Biochemist: How do you grip a site on the thioredoxin-like protein CXXS1 that mixes exposed greasy side chains with backbone groups needing hydrogen-bond partners?

The target: MARVVKIDSAESWNFYVSQAKNQNCPIVAHFTALWCIPSVFMNSFFEELAFNYKDALFLIVDVDEVKEVASQLEVKAMPTFLFLKDGNAMDKLVGANPDEIKKRVDGFVQSSRVVHIA

The starting minibinder: MSRVERAVIALARESALEMSAALGREFRLEDLVVAPEDERRARGYLLVRDLETGEERAYSLDVRLDARGRIERQAFRELKDVREFEEARARQ

Structure prediction before any mutation:
């Protein structure tokens, strides 16, 4: 079963963002381009993150294939990682920096898991 | 030539080669300007030509090294206008 979902249209993006919102599921989105070697090198690392953080939805967006989504979210550099909760972009990390990306993913997913019953 | 400049040159050349394979069209790196900012940071400007259409595309590439000389961060951005490339060349 694939852990990372490739977004192929603006409609697909909207669908997964809406579904994640309905399920209180955090999203980590990797914006990439096939010619951008740093972004391509990050693909297998991103798959590992998705495998390790099963309670978050991991999306890949190729900015050349889905220009509208990248434009609307003001993604101007590759790679860019967006962190979304409840349909809102909560954090943005630009550049291939695996240690920083892992740290941000772990913190983002952990903060999204907290459920308190008073 | 500094370590960060060599890193920019190598990554720019490798990415330009991958562009042809990834996009299924023949592209050629026409020019590369490397603008160091300090010993650990540099920006490259790439001019790439699509050999089938003659269209030119411009990119910038940021590279930062850690204290040990390893790549700590790298990012590409497609430039909207080749003028940004031309301005970088003029500064050389």
């Amino acid at each position: 079963m694939a852990r990372v979902v490739k977004i192929d249209s603006a409609e697909s993006w909207n669908f997964y963002v809406s579904q994640a919102k309905n399920q209180n599921c955090p999203i980590v989105a990797h914006f990439t381009a096939l010619w951008c070697i740093p972004s391509v090198f990050m693909n297998s690392f991103f798959e590992e993150l998705a495998f390790n953080y099963k309670d978050a939805l991991f999306l890949i967006v190729d900015v050349d294939e889905v220009k509208e989504v990248a434009s609307q979210l003001e993604v101007k550099a590759m790679p860019t990682f967006l962190f979304l909760k409840d349909g809102n972009a909560m954090d943005k990390l630009v550049g291939a920096n695996p240690d920083e990306i892992k740290k941000r993913v772990d913190g983002f997913v952990q903060s999204s898991r907290v459920v308190h019953i008073a | 030539m500094s370590r960060v400049e060599r890193a920019v040159i190598a990554l720019a050349r490798e990415s330009a080669l991958e562009m042809s394979a990834a996009l299924g069209r023949e592209f050629r790196l026409e020019d590369l300007v490397v603008a160091p900012e300090d010993e650990r940071r540099a920006r490259g400007y790439l001019l790439v030509r699509d050999l089938e259409t003659g269209e030119e595309r411009a990119y910038s590439l940021d590279v930062r090294l850690d204290a040990r000389g390893r790549i700590e961060r790298q990012a590409f951005r497609e430039l909207k206008d080749v003028r940004e490339f031309e301005e970088a060349r003029a500064r050389q």

Structural biologist: This minibinder lays its first helix over target Leu34 to Pro38 and pairs its fourth strand with the backbone of target Met78 and Ala96. All the structures and binding outcomes we discuss are computed, not measured.

Biochemist: In the first trial, is it true that mutating the binder with Leu11Glu, Ser15Gly and Phe76Ala would leave binding unaffected?

Structural biologist: No, predicted binding drops, with no reliable pose. Leu11 in the helix covers target Ile37 and Pro38, while Phe76 in the strand covers target Trp35, Cys36 and Pro38; Ser15 only grazes the site. Losing both hydrophobic contacts may be too costly.

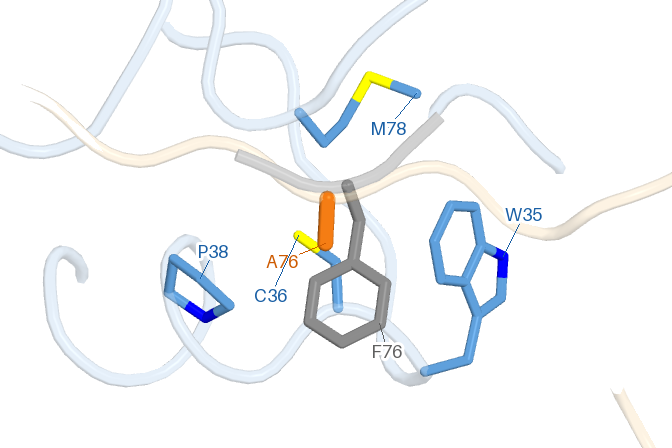
Phe76Ala near target Trp35, Cys36, Pro38 and Met78, with the old side chain gray, the new orange and target residues blue. These views use one predicted model apiece and draw its polar contacts as dashes; some don't hold up in repeat predictions, and the text doesn't count them.

Biochemist: How does Arg73Trp alter recognition?

Structural biologist: Predicted recognition improves, making this the parent sequence. This strand position keeps its hydrogen bond to the backbone of target Val94, and the indole adds packing against Val94 and Gly95. A flat ring probably suits the surface that glycine leaves open.

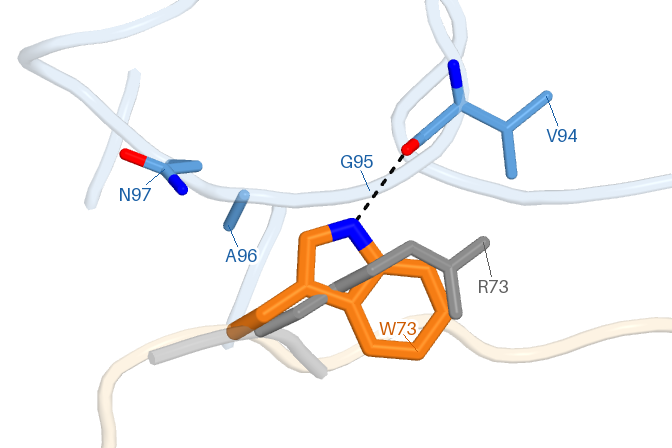
Arg73Trp beside target Val94, Gly95, Ala96 and Asn97.

Biochemist: Do Met19Trp and Arg64Gln reduce affinity?

Structural biologist: Yes, predicted affinity falls, and the pose is uncertain. Helical Met19 rests on target Trp35, whereas Arg64 in the third strand hardly reaches target Asn97. A rigid indole may fit less easily than flexible methionine.

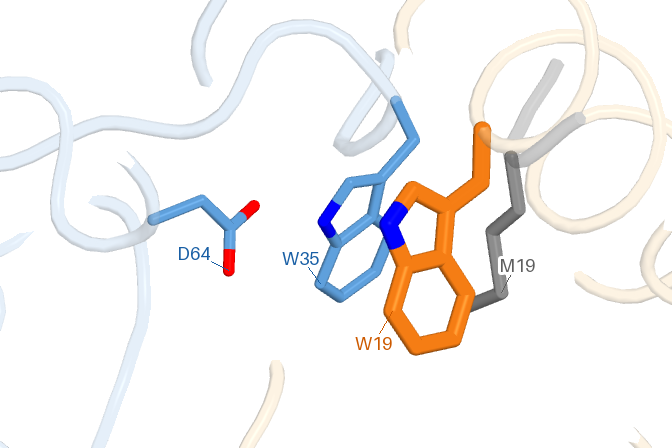
Met19Trp, overlaid on the earlier pose, near target Trp35 and Asp64.

Biochemist: Tell me if Gln74Tyr with Ala75His compromises binding.

Structural biologist: Yes, severely in the prediction, leaving no dependable pose. Gln74 touches target Pro38 and pairs with the backbone of target Ala96; Ala75 skims target Met78, Val94 and Gly95. Two added rings could disrupt the strand pairing.

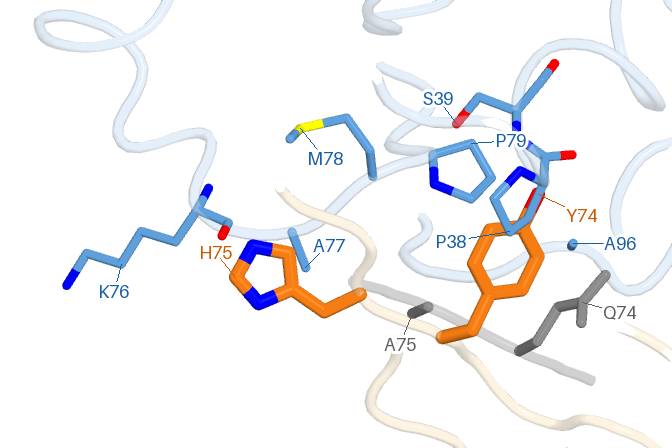
Gln74Tyr and Ala75His near target Pro38, Met78, Pro79 and Ala96.

Biochemist: Would Met19Tyr and Gln74Met leave binding unaffected?

Structural biologist: No, computed binding drops. Tyr19 adds target Leu34 to its Trp35 contact, but binder Glu18, Ala22 and Leu23 all lose Trp35. Met74 keeps the backbone bond yet leaves target Pro38, and binder Glu78 nears the similarly charged target Asp64.

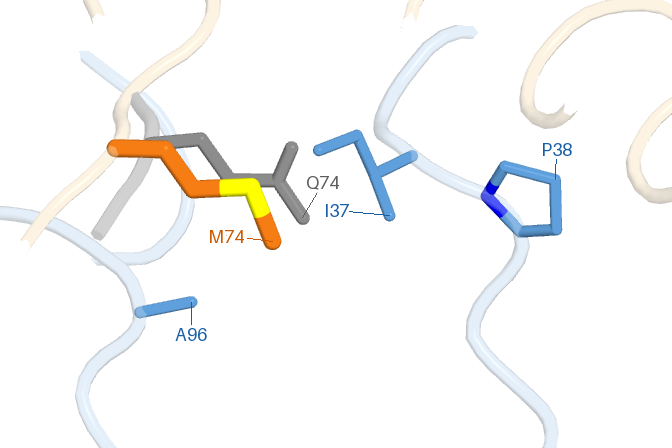
Gln74Met beside target Ile37, Pro38 and Ala96.

Biochemist: How do Ser15Tyr and Glu78Tyr alter recognition?

Structural biologist: It is predicted to worsen sharply, without a credible pose. In the parent sequence, Ser15 hydrogen-bonds to the backbone of target Trp35, while Glu78 on the strand just brushes target Lys76. Tyrosine may be too bulky for position 15.

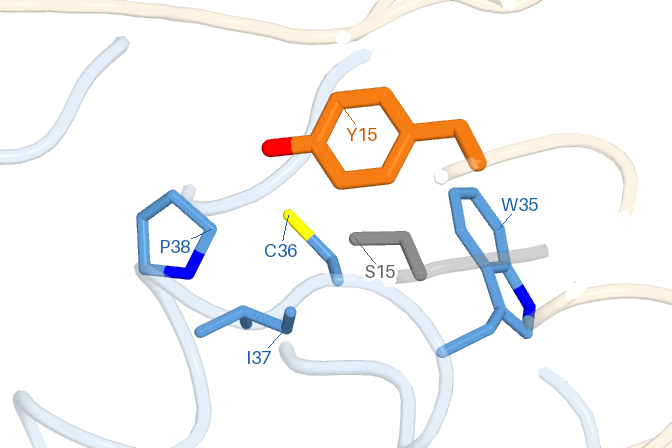
Ser15Tyr near target Trp35, Cys36, Ile37 and Pro38.

Biochemist: Do Leu11Phe, Trp73Ile and Ala75Gly reduce affinity?

Structural biologist: Yes, expected affinity falls steeply, and no pose is convincing. Isoleucine removes the ring lying on target Val94 and Gly95, glycine may loosen the strand, and phenylalanine replaces a leucine fitted against target Ile37 and Pro38. Any could contribute.

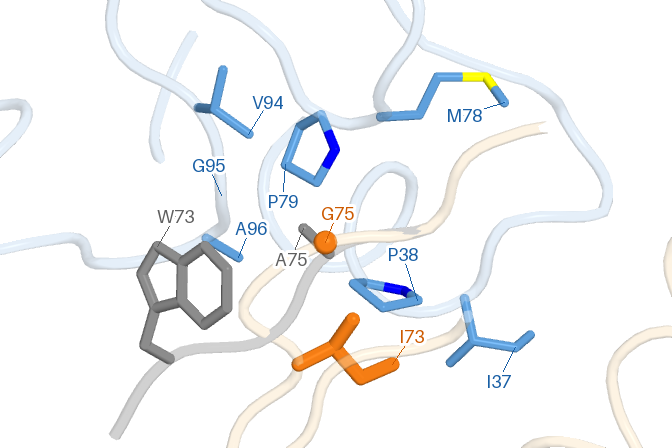
Trp73Ile and Ala75Gly, overlaid on the earlier pose, near target Met78, Val94, Gly95 and Ala96.

Biochemist: Tell me if Phe76Ile with Arg77Met compromises binding.

Structural biologist: No, predicted binding is about the same, so the parent sequence stays. Ile76 loses target Pro38 but retains Trp35, Cys36 and the backbone bond to Met78. Met77 lies against target Lys76 and Ala77 as arginine does, suggesting that neither the ring at 76 nor the charge at 77 is essential.

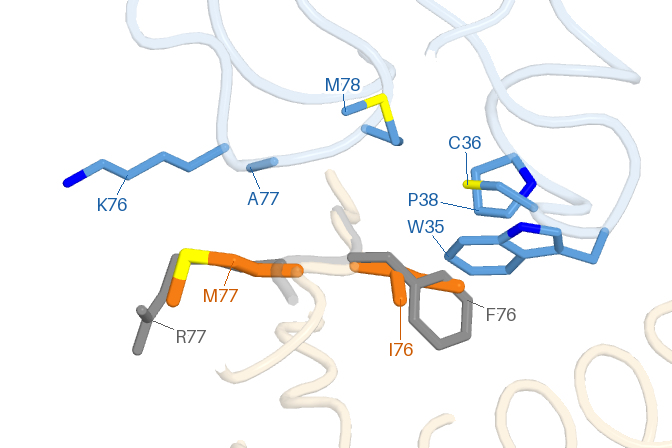
Phe76Ile and Arg77Met near target Trp35, Cys36, Pro38, Lys76, Ala77 and Met78.

Biochemist: Is it true that Gln74Trp with Phe76Ala would leave binding unaffected?

Structural biologist: No, predicted binding rises, and both mutations are kept. Trp74 spreads across target Cys36, Ile37, Pro38, Pro79 and Ala96. Ala76 gives up its packing, but both backbone bonds survive. The indole seems to take over part of phenylalanine's job, which may be why alanine is tolerated here.

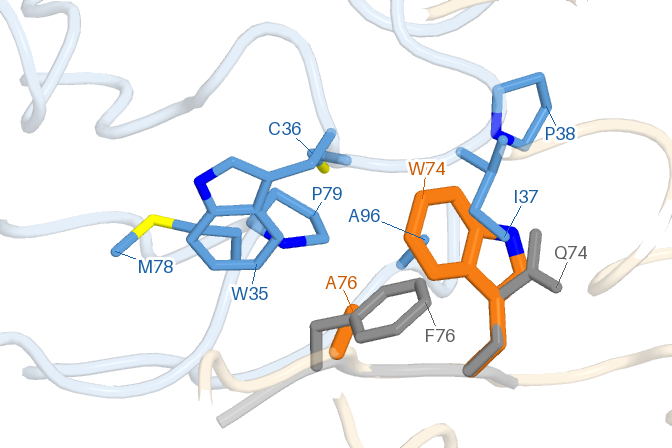
Gln74Trp and Phe76Ala near target Trp35, Cys36, Ile37, Pro38, Pro79 and Ala96.

Biochemist: How do Glu18Asp and Leu23Glu in the helix alter recognition?

Structural biologist: Modelled recognition worsens. Glu18 lies on target Ile37 and Pro38 and hydrogen-bonds to the backbone of Ser39; the shorter aspartate merely grazes Ile37. Glu23 still meets target Leu34, but puts a charge against a greasy neighbour.

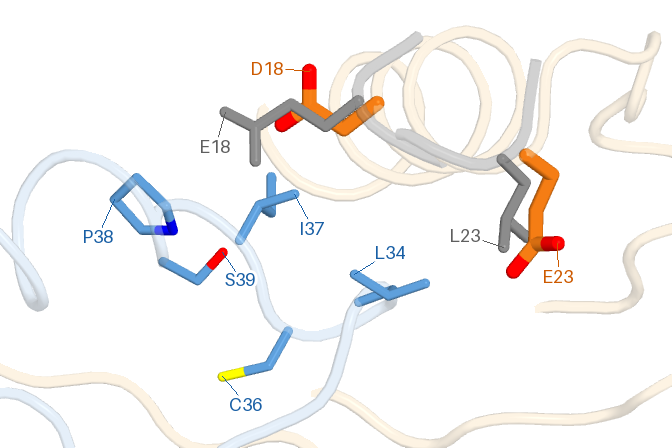
Glu18Asp and Leu23Glu near target Leu34, Ile37, Pro38 and Ser39.

Biochemist: Do Glu18Arg, Glu72Met and Arg77Thr reduce affinity?

Structural biologist: Yes, computed affinity declines. Arg18 reaches target Trp35 and Ile37 but loses the Ser39 hydrogen bond, as aspartate does, so that bond may matter in this pose. Thr77 trades target Ala77 for Lys76, and position 72 remains on the fringe.

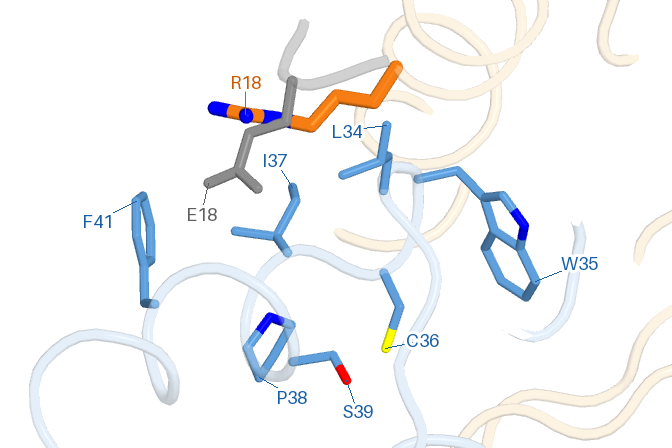
Glu18Arg near target Trp35, Ile37, Pro38 and Ser39.

Biochemist: Tell me if Tyr59Val with Glu72Ser compromises binding.

Structural biologist: It doesn't; it strengthens predicted binding, and both carry forward. Val59 in the third strand still contacts target Trp35, and binder Arg57 now joins it, perhaps using the freed space. Ser72, like glutamate, scarcely meets target Ala96 and Asn97, so contacts reveal little about its role.

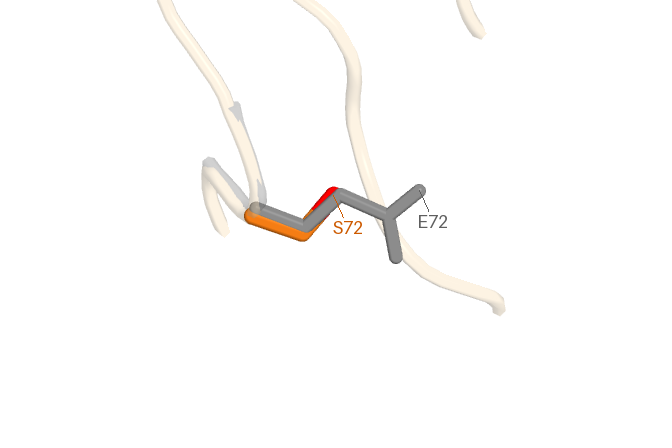
Glu72Ser, with no target residue close enough to be drawn.

Biochemist: Would Trp73His and Trp74Gln leave binding unaffected?

Structural biologist: No, predicted binding plunges, with no trustworthy pose. The mutations remove the indoles covering target Gly95, Pro38, Met42 and Ala96. Earlier parent sequences manage with Gln74, but they have Phe76; the strand now probably offers too little hydrophobic surface.

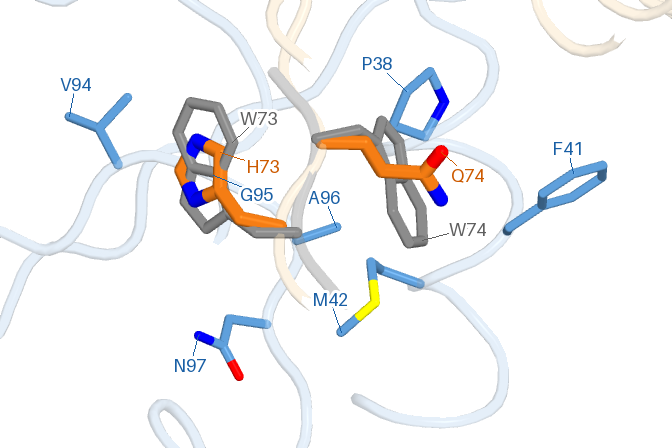
Trp73His and Trp74Gln near target Pro38, Met42, Val94, Gly95 and Ala96.

Biochemist: How do Ser15Gly, Leu23Tyr and Val59Thr alter recognition?

Structural biologist: Predicted recognition improves greatly, giving a new parent sequence. Tyr23 leaves target Leu34 to lie on Val40 and hydrogen-bond to Asn43. Binder Leu11 and Glu14 gain target Phe41, binder Met19 gains target Val40, and Thr59 stays on target Trp35. Gly15 loses serine's packing on target Ile37 but may let the helix settle differently. No mutation can take sole credit, and Ser15Gly also appears in the weaker first trial.

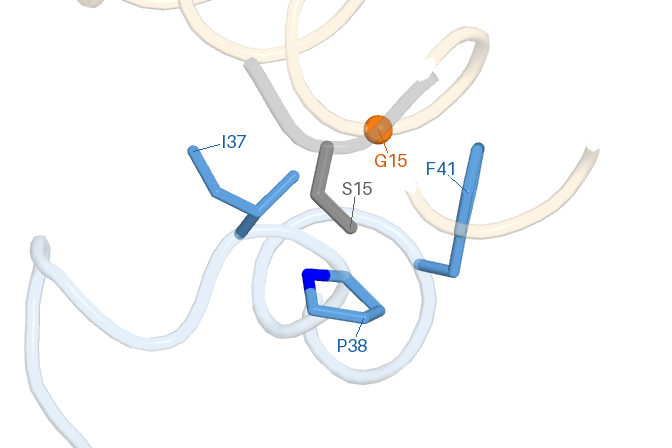
Ser15Gly near target Ile37, Pro38 and Phe41.

Biochemist: Do Ala16Thr and Ala76Leu reduce affinity?

Structural biologist: Yes, in the model they do. Leu76 adds target Ile37 to its Cys36 contact, but helical Thr16 largely loses Ile37. Binder Leu11 and Glu14 lose target Phe41, and binder Glu18 loses target Val40. The extra bulk may push the helix away.

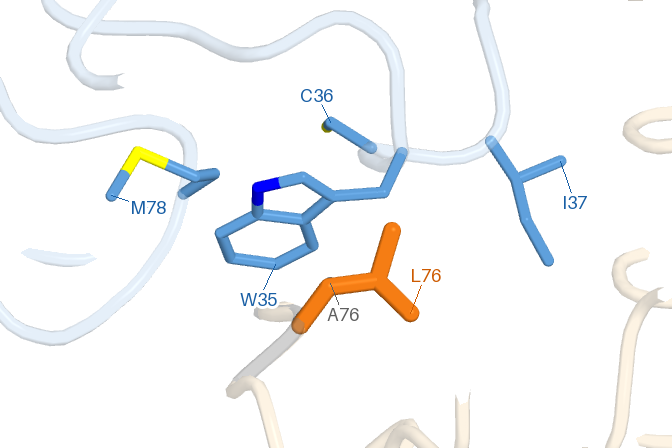
Ala76Leu near target Trp35, Cys36, Ile37 and Met78.

Biochemist: Tell me if Thr59Tyr with Trp74Met compromises binding.

Structural biologist: Yes, predicted binding is compromised. Tyr59 still meets target Trp35. Met74 keeps target Pro38 and Ala96 and gains Phe41, but loses Cys36, Met42 and Pro79, probably because a slender chain cannot cover what an indole does.

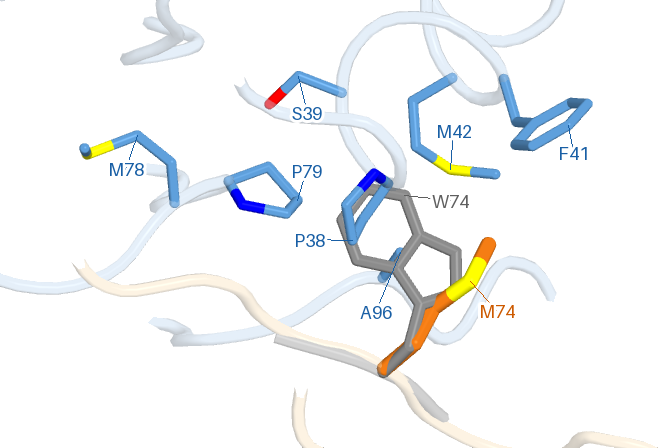
Trp74Met near target Pro38, Phe41, Met42, Pro79 and Ala96.

Biochemist: Which design comes out best?

Structural biologist: The one with Ser15Gly, Leu23Tyr, Tyr59Thr, Glu72Ser, Arg73Trp, Gln74Trp and Phe76Ala. It has a confidently modelled interface and is predicted to bind far better than the start.

Its sequence: MSRVERAVIALAREGALEMSAAYGREFRLEDLVVAPEDERRARGYLLVRDLETGEERATSLDVRLDARGRISWWAARELKDVREFEEARARQ

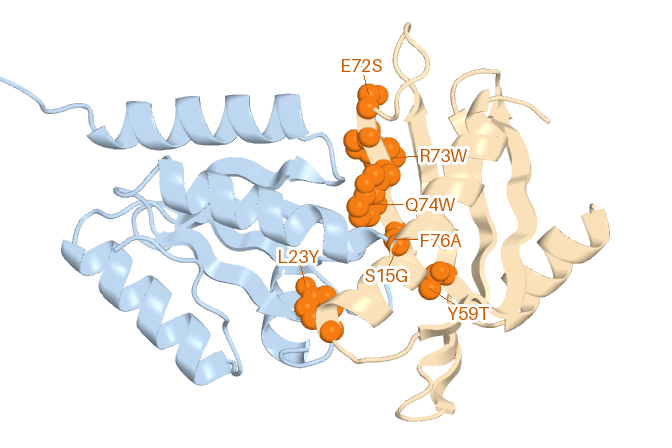
The final complex, with the target pale blue, the binder pale orange and side chains that differ from the start as orange spheres.

Biochemist: So what does this target want from a binder?

Structural biologist: The predictions favor a strand hydrogen-bonded through binder positions 73, 74 and 76 to the backbone of target Val94, Ala96 and Met78. They favor tryptophan at 73 over target Gly95, and another at 74 against target Cys36, Pro38, Met42 and Pro79, with a small residue at 76 alongside.

In the helix, they favor small residues at 15 and 16, hydrophobic Leu11 and Met19, and the long side chain of Glu18, together covering target Ile37 to Phe41, with Tyr23 reaching target Asn43. A compact residue at 59 accompanies binder Arg57, which lies on target Trp35 and forms a salt bridge with target Asp64.

They discourage rings at 15, 19 and 75, acids at 11 and 23, and replacing either tryptophan, though each of these warnings rests on mutations made in combination.